A binder for this site on APEX1, a DNA repair nuclease and redox regulator, has two kinds of chemistry to satisfy. The surface offers aliphatic, aromatic and sulfur-containing side chains, which call for nonpolar partners of the right shape. Among them lie acidic and basic groups, which are costly to take out of water unless they find new polar partners. The binder here is a helical miniprotein of 73 residues. All structures and outcomes described are computed predictions, and none rests on a binding measurement.

Target sequence: MPPKKNKESEGSKGKGKRPAKKNTADDSEPKSKKAKNTSVESEESVEDEEEAGEIDYACTTTCKKWNFKISSWNVNGIRAWLKHGSTLAYMKKEDADVFCIQETKCPEKELPKARNTDRILLISRLCSKVKPLNVSYGIGIAAHDNEGRVITAEFEDFYLVTAYIPNSGRGLERLDYRQGWDKDFRQYLKELDNKKPVVLCGDLNVAHKEIDLANPKTNKKTAGFTKEERQDFTELLEEGFVDSFRHFYPNKTKQYSFWSYMRNSRAKNVGWRLDYFVVSERLVPKLSDSLIRMRVTGSDHCPVVLLLAL

Starting binder sequence: MVSLFGSSTDTSPEAIERRLEAFLRAEARGELSEASATLLAIAELMFALSEDPEVRAQIQQLLNAIDRREAGR

Modelled complex:
């Protein structure tokens, strides 16, 4: 049989066959939204106090008391992030009891890939009030534990799990692996939840529903919004877990934690909600707020924050 | 400047601060590999955010690892 002219001309179809980067159609969309901006403009006059003034790091929009704060931030390279000038000042002002950091980026040539270079769990203690009882790394599955993607800290009342979930790849070349990861990670979280409630945070590399990204129609085959990734997140929630941000703000639009550096996406708020706090359902009565610090810069992600009354 | 400070187990804040400053000066001069500079950023952040002696011991382990890496170069 003749080798298909398309095959090969390119392994084409290999993965290239996906008009993959064109499916990142966000490429072409942002700049043509003037008319939509006008329409959004008329409805977007909702007063968001955070846009109008300085962040009050002690305040919640829910008016609920809290006594424990966790912050999570994919820093997209810790060297550049720390030199940004405002990032350490943010960390000191937020003054979280625990800071979780993802994507520290150590060059592959210089270090083994999997260790602490992809994830760190940093704890800031006010007067040493709360310390973890134990810290572990990975989920106990060799195929998943060689990239430094999960840290679990055990506290008296809960487990804190911070994760940098594998991206499915621009051409979805890792999507099959991601599905296996998601299944095994759900099992890991459920086993922890059998012992104590769980707080999962980090870059989960999925926008759950259409409200969770700016351009859902053109990204249904883009990493982070495929039906498989979204269904895997739905299945996580069905195992007895809650998306804390959507628990408090089920209908709040235009709330994102990530913006591509391309095409001025952040200034246009063409973003994705990829960073989460996902908690055991039995912890919900102890949640005071779940926040996205959209104005905090230093990375292509912004911090997310969970406030608890323990 | 590799190995200039050698290893240390002194967890006092002053000892760690002196080592951090020395490594930061080396970084500013371009004398650290990217991997070492990444570890240094982690140590710097840990020191800025925590006063826990156990964290300070971990900082010293990171700084000792930087020293070993640069000595091998």
């Amino acid at each position: 049989m003749p080798p298909k002219k398309n095959k090969e001309s390119e392994g084409s179809k290999g993965k290239g066959k996906r008009p993959a980067k064109k499916n990142t159609a966000d490429d072409s969309e942002p700049k043509s939204k003037k008319a939509k901006n006008t329409s959004v403009e008329s409805e977007e006059s909702v007063e968001d106090e955070e846009e109008a003034g300085e962040i009050d790091y002690a305040c919640t929009t829910t008016c609920k008391k809290w006594n424990f704060k966790i912050s999570s931030w994919n820093v997209n390279g810790i060297r550049a992030w720390l030199k940004h000038g405002s990032t350490l000042a943010y960390m000191k002002k937020e003054d979280a009891d625990v800071f979780c950091i993802q994507e520290t980026k150590c060059p592959e040539k210089e270090l083994p890939k999997a260790r602490n270079t992809d994830r760190i769990l940093l704890i800031s203690r006010l007067c040493s009030k709360v310390k973890p009882l134990n810290v572990s790394y990975g989920i106990g599955i060799a195929a998943h534990d060689n990239e430094g993607r999960v840290i679990t800290a055990e506290f008296e009342d809960f487990y804190l799990v911070t994760a940098y979930i594998p991206n499915s790849g621009r051409g979805l070349e890792r999507l099959d692996y991601r599905q296996g990861w998601d299944k095994d990670f759900r099992q890991y979280l459920k086993e922890l939840d059998n012992k104590k409630p769980v707080v999962l945070c980090g870059d989960l590399n999925v926008a759950h529903k259409e409200i969770d990204l700016a351009n859902p129609k053109t990204n249904k085959k883009t990493a982070g919004f495929t039906k498989e990734e979204r269904q895997d997140f739905t299945e996580l929630l069905e195992e007895g877990f809650v998306d804390s941000f959507r628990h408090f703000y089920p209908n709040k639009t235009k709330q994102y934690s990530f913006w591509s550096y391309m095409r001025n996406s952040r200034a246009k708020n063409v973003g994705w909600r990829l960073d989460y706090f996902v908690v055991s359902e039995r912890l919900v009565p102890k949640l005071s707020d779940s926040l996205i610090r959209m104005r905090v810069t230093g990375s292509d992600h912004c911090p997310v924050v969970l406030l608890l009354a323990l | 400047m590799v190995s200039l400070f050698g290893s240390s187990t002194d967890t006092s804040p002053e000892a760690i601060e002196r080592r951090l400053e020395a490594f930061l000066r080396a970084e500013a001069r371009g004398e650290l590999s990217e991997a070492s500079a990444t570890l240094l950023a982690i140590a710097e952040l840990m020191f800025a955010l925590s006063e826990d002696p156990e964290v300070r011991a971990q900082i010293q382990q990171l700084l000792n690892a930087i020293d070993r890496r640069e000595a091998g170069r």

In the starting model, the binder's second helix lies along the site. Its early residues, E34, A35 and T38, meet the target around C106, P107, E110 and L111, while L45, A48 and L49 reach the target's W81, L88, M91 and F99. From the flanking helices, binder E27 pairs with target R79 and K83, and binder R69 with target E110. Each variant is made from the current lead, initially this design, and compared with it.

With E34I, interaction with the target is predicted to be strongly disfavoured. The binder's E34, in the second helix, packs against target P107, but with isoleucine there no reliable complex emerges. The cause is therefore uncertain, and the substitution is dropped.

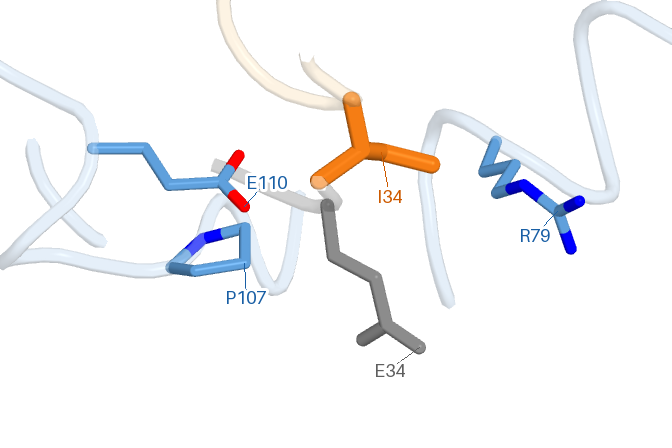
E34I is shown near target R79, P107 and E110, with the old side chain in gray, the new one in orange and target residues in blue. These views use one predicted model apiece and draw its polar contacts as dashes; some don't hold up in repeat predictions, and the text doesn't count them.

The binder with A35H should bind about as avidly as the current lead. Alanine at this second-helix position touches target E110 and L111, whereas histidine rests against P107. The binder's third helix gains contacts, including a salt bridge from E54 to target R115, but its R69 loses a hydrogen bond to the target's E110 backbone. These changes may cancel, and alanine stays.

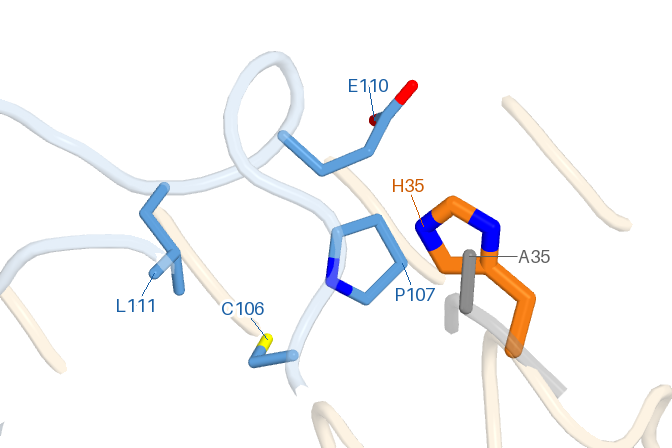
Binder substitution A35H is shown with target C106, P107, E110 and L111.

The L49A variant shows poorer predicted binding. Leucine, late in the second helix, packs on target M91 and F99; alanine reaches neither and touches I123 instead. The binder shifts, and its A48 leaves target L88. A methyl group is probably too small for this hydrophobic patch, and leucine is retained.

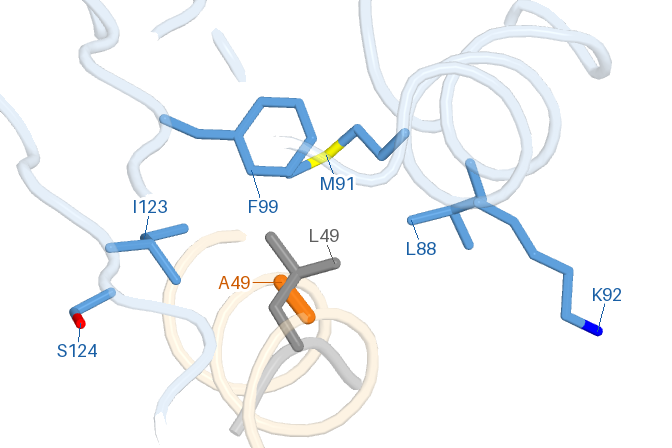
Binder substitution L49A is shown with target L88, M91, K92, F99, I123 and S124.

E34V is expected to leave the binder's hold on the target much looser. As with isoleucine, no dependable pose replaces the one in which glutamate meets target P107. Both replacements remove a charge and introduce a β-branched side chain, which suits a helix less well. Either effect could matter, and glutamate remains.

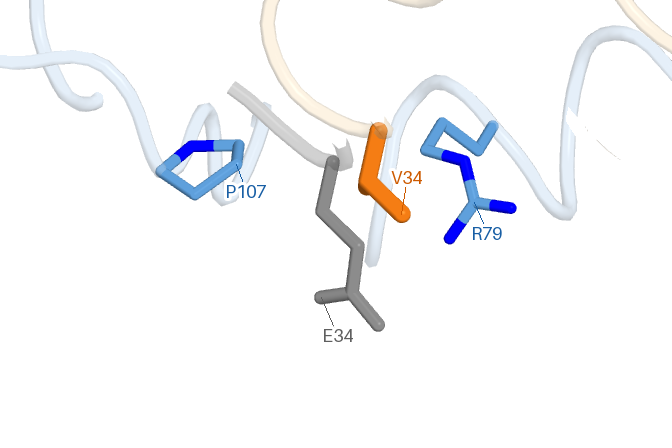
Binder substitution E34V is shown with target R79 and P107.

Under D52W, the modelled interaction is disfavoured. Aspartate, in the loop after the binder's second helix, only grazes target K131, and tryptophan finds no consistent partner at all. Binder R69 also loses its hydrogen bond to the target's E110 backbone. These contacts do little to explain the outcome, and the substitution is set aside.

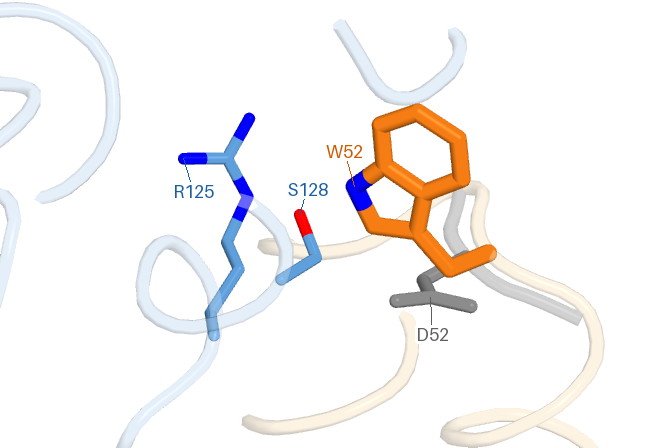
D52W is shown near target R125 and S128, with the old binder laid onto the new pose.

The binder with A41H should bind less avidly than the current lead. Alanine, midway along the second helix, sits against target I78 and R79. Histidine keeps R79 but exchanges I78 for L82. Despite some new packing elsewhere, binder A37 loses target R79, and binder E27 loses its salt bridge to target K83. The ring may be too bulky for so close an approach, and alanine is kept.

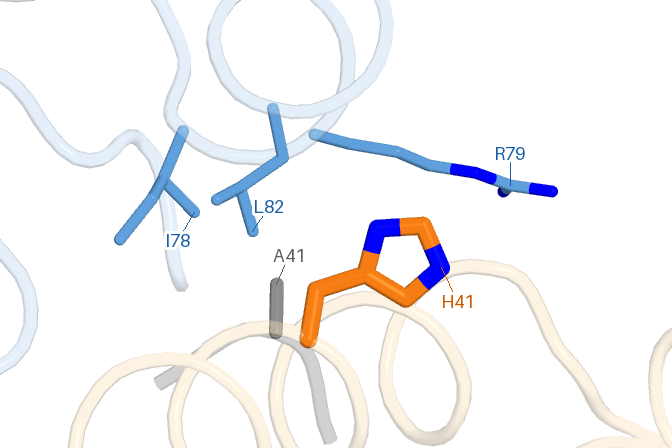
Binder substitution A41H is shown with target I78, R79 and L82.

The L49G variant shows poorer binding in the prediction. In place of leucine's packing on target M91 and F99, glycine only brushes M91, I123 and R125. Binder L45 picks up target I78, L82 and L121, but this apparently cannot make up for the missing side chain. Glycine also tends to destabilize helices. The lead is unchanged.

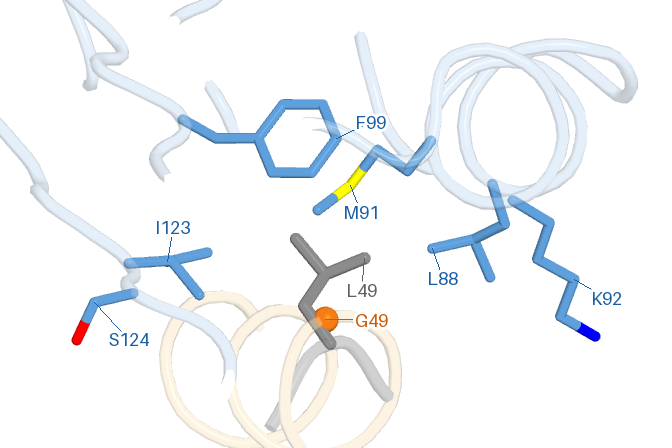
Binder substitution L49G is shown with target L88, M91, K92, F99, I123 and S124.

R69H is predicted to tighten the binder's hold. Arginine, in the third helix, forms a salt bridge with target E110, hydrogen-bonds to its backbone and packs on L111. Histidine gives up the salt bridge but preserves the hydrogen bond and lies against E110 itself. A compact hydrogen-bond donor may suit this spot better than a long, flexible cation. The variant becomes the current lead.

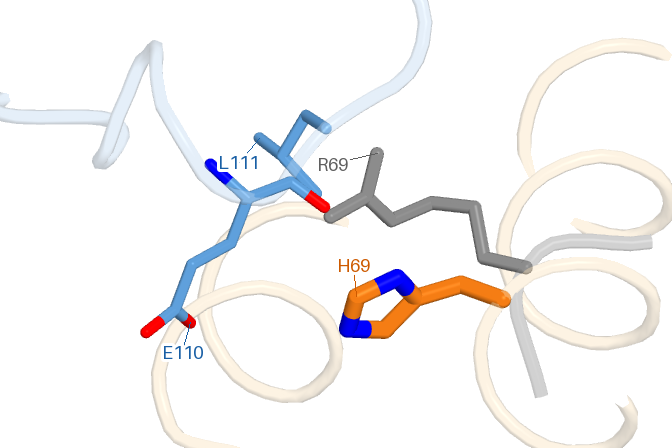
Binder substitution R69H is shown with target E110 and L111.

With L49Y, the computed interaction is strongly disfavoured. In the current lead, leucine packs on target M91, F99 and I123. Tyrosine keeps the first two, trades I123 for R125 and hydrogen-bonds to the backbone of A96. Meanwhile, binder M46 loses target I123, and binder S50 loses its hydrogen bond to the target's S124 backbone. The larger ring seems to fit at its neighbours' expense, and it is not adopted.

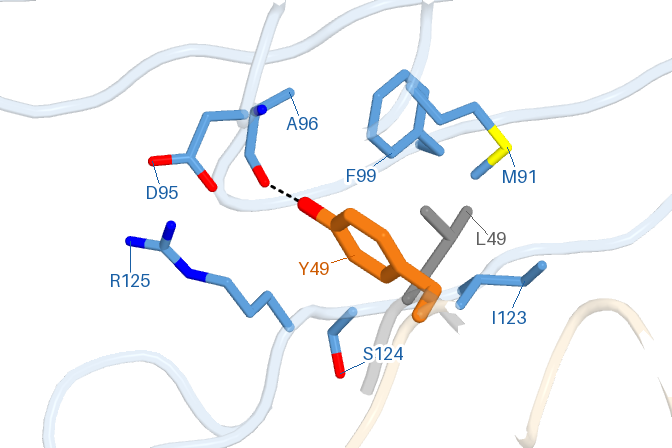
Binder substitution L49Y is shown with target M91, D95, A96, F99, I123, S124 and R125.

The binder with H69D should bind less avidly than the current lead. Histidine's hydrogen bond and packing with target E110 disappear, and aspartate makes no lasting contact. Unlike arginine and histidine, a carboxylate has no hydrogen to donate, and it is probably repelled by the glutamate. Histidine stays.

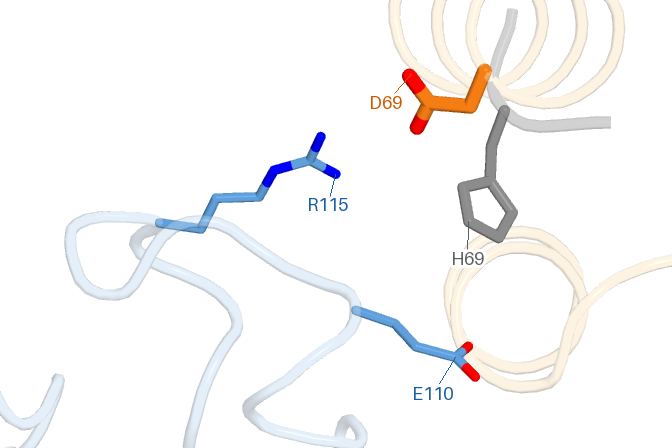
Binder substitution H69D is shown with target E110 and R115.

The T38I variant shows poorer predicted binding. Threonine and isoleucine both pack from the second helix onto target C106 and P107, so the contacts leave the difference unexplained. Threonine's smaller size or its hydroxyl may be preferable here, and it is retained.

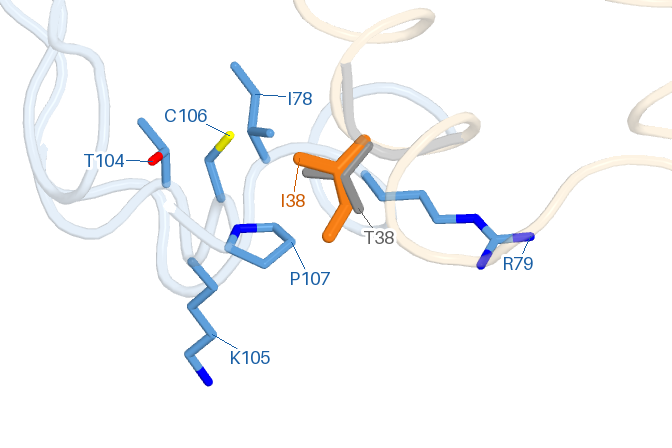
Binder substitution T38I is shown with target I78, R79, T104, K105, C106 and P107.

L49A, now made in the lead that carries H69, is expected to loosen the hold greatly. Alanine again touches target I123 but misses M91 and F99. Binder L45 gains target L82 and M91, while binder E44 loses L82. Neighbouring residues appear unable to replace the leucine in either background, so it remains.

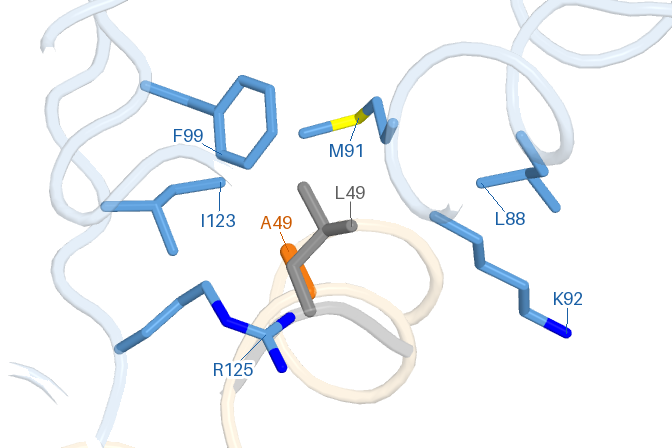
Binder substitution L49A is shown with target L88, M91, K92, F99, I123 and R125.

Under E44P, interaction is predicted to be strongly disfavoured. Glutamate packs on target L82 from within the second helix, and the proline variant yields no trustworthy pose. Proline lacks the amide hydrogen needed for helical hydrogen bonding, so it probably distorts the main binding helix. It is discarded.

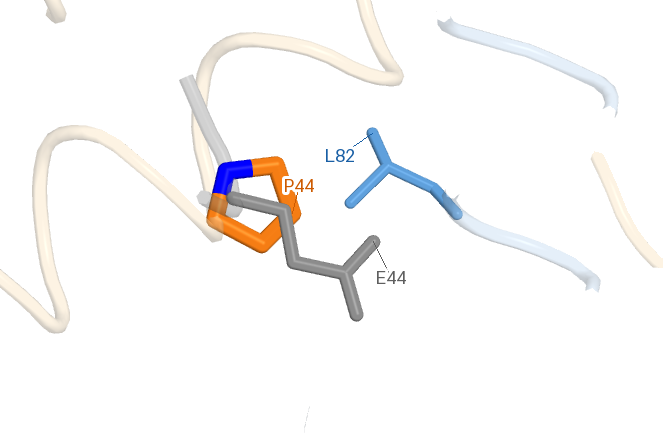
Binder substitution E44P is shown with target L82.

The binder with E27D should bind about as avidly as the current lead. Glutamate in the first helix forms salt bridges with target R79 and K83, while the shorter aspartate reaches only R79. The pairing with K83 thus seems dispensable. With no clear gain, glutamate is kept.

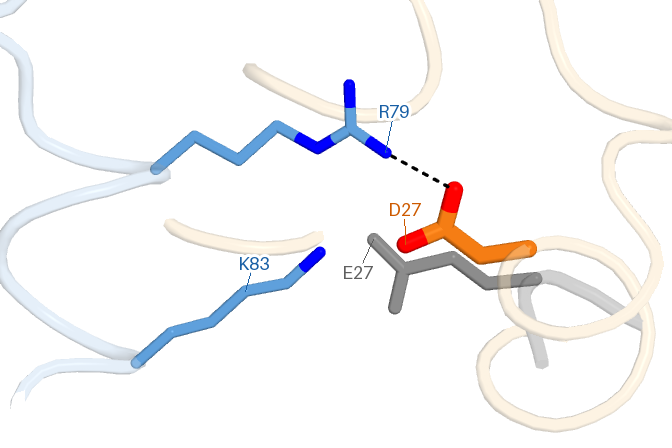
Binder substitution E27D is shown with target R79 and K83.

The L49H variant shows far poorer predicted binding. No credible complex is obtained once histidine replaces the leucine packed on target M91, F99 and I123. A polar ring is plausibly a poor match for these nonpolar groups, and leucine stays.

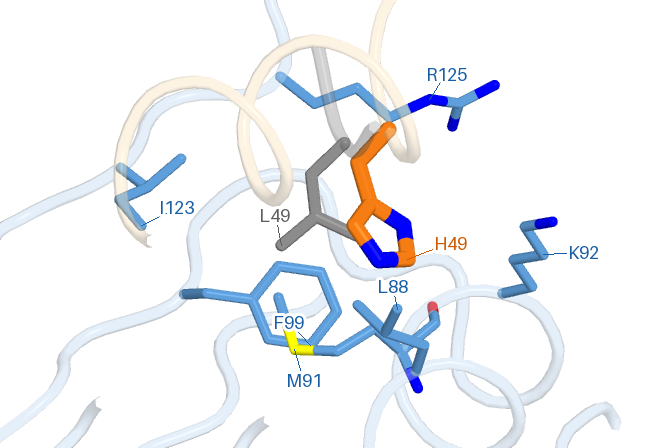
Binder substitution L49H is shown with target L88, M91, K92, F99, I123 and R125.

L62R leaves the modelled hold tighter than in the current lead. Leucine at this third-helix position has no stable target contact, whereas arginine forms a salt bridge with target D118. Binder I42 also gains target C106 and D118, and binder D52 gains C127. The long, basic side chain probably helps both by pairing charges and by seating the binder more closely. This variant, which retains H69, becomes the current lead.

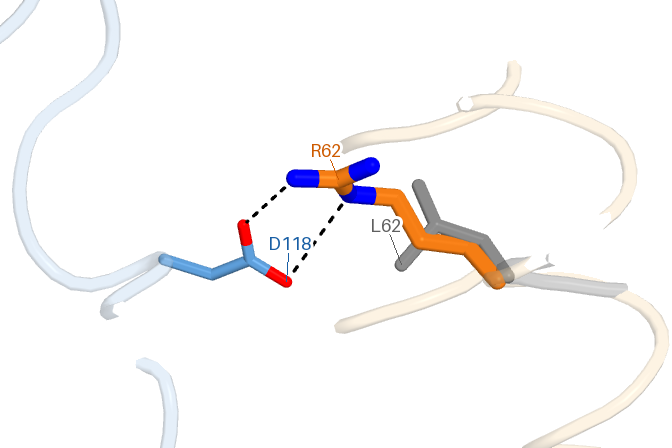
Binder substitution L62R is shown with target D118.

With A48S, the predicted interaction is essentially unaffected. Serine packs from the second helix on target L88, as alanine does. Binder D52 moves from target C127 to L126, and binder A35 loses target P107 and E110. A small hydroxyl appears to be tolerated without benefit, so alanine remains.

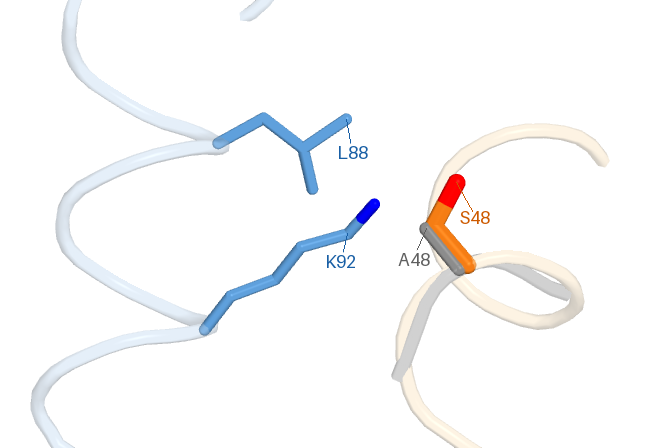
Binder substitution A48S is shown with target L88 and K92.

The best design overall is the starting binder with L62R+R69H. It has a confidently modelled interface and is predicted to bind far better than the start.

Final binder sequence: MVSLFGSSTDTSPEAIERRLEAFLRAEARGELSEASATLLAIAELMFALSEDPEVRAQIQQRLNAIDRHEAGR

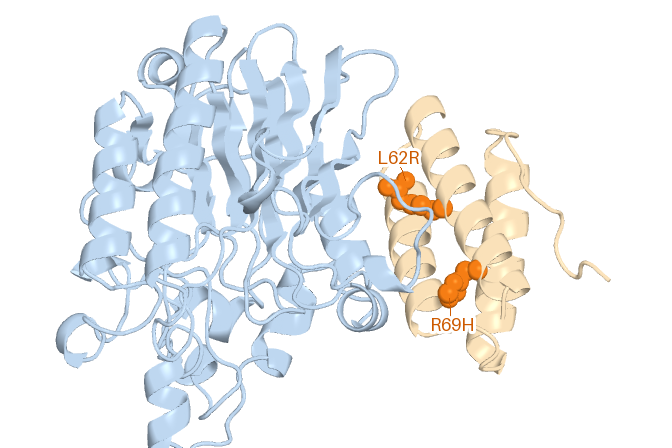
The final complex is shown with the target in pale blue, the binder in pale orange and the side chains that differ from the start as orange spheres.

For this target, the predictions favor an unbroken central helix that lays binder I42, L45, M46 and L49 against the nonpolar surface formed by target I78, W81, M91, F99, L121 and I123. Position 49 wants a medium-sized aliphatic side chain, with leucine preferred to both smaller residues and rings. On the same helix, the models favor alanine over histidine at 41 and threonine over isoleucine at 38, and they accept alanine or serine at 48 and alanine or histidine at 35.

Around this core, the predictions favor polar partners matched to the target: arginine at binder position 62 for D118, histidine at 69 for E110 and its backbone, and either acidic residue at 27 for R79. They argue against aspartate at 69, proline at 44, tryptophan at 52, and β-branched hydrophobic residues in place of the binder's E34.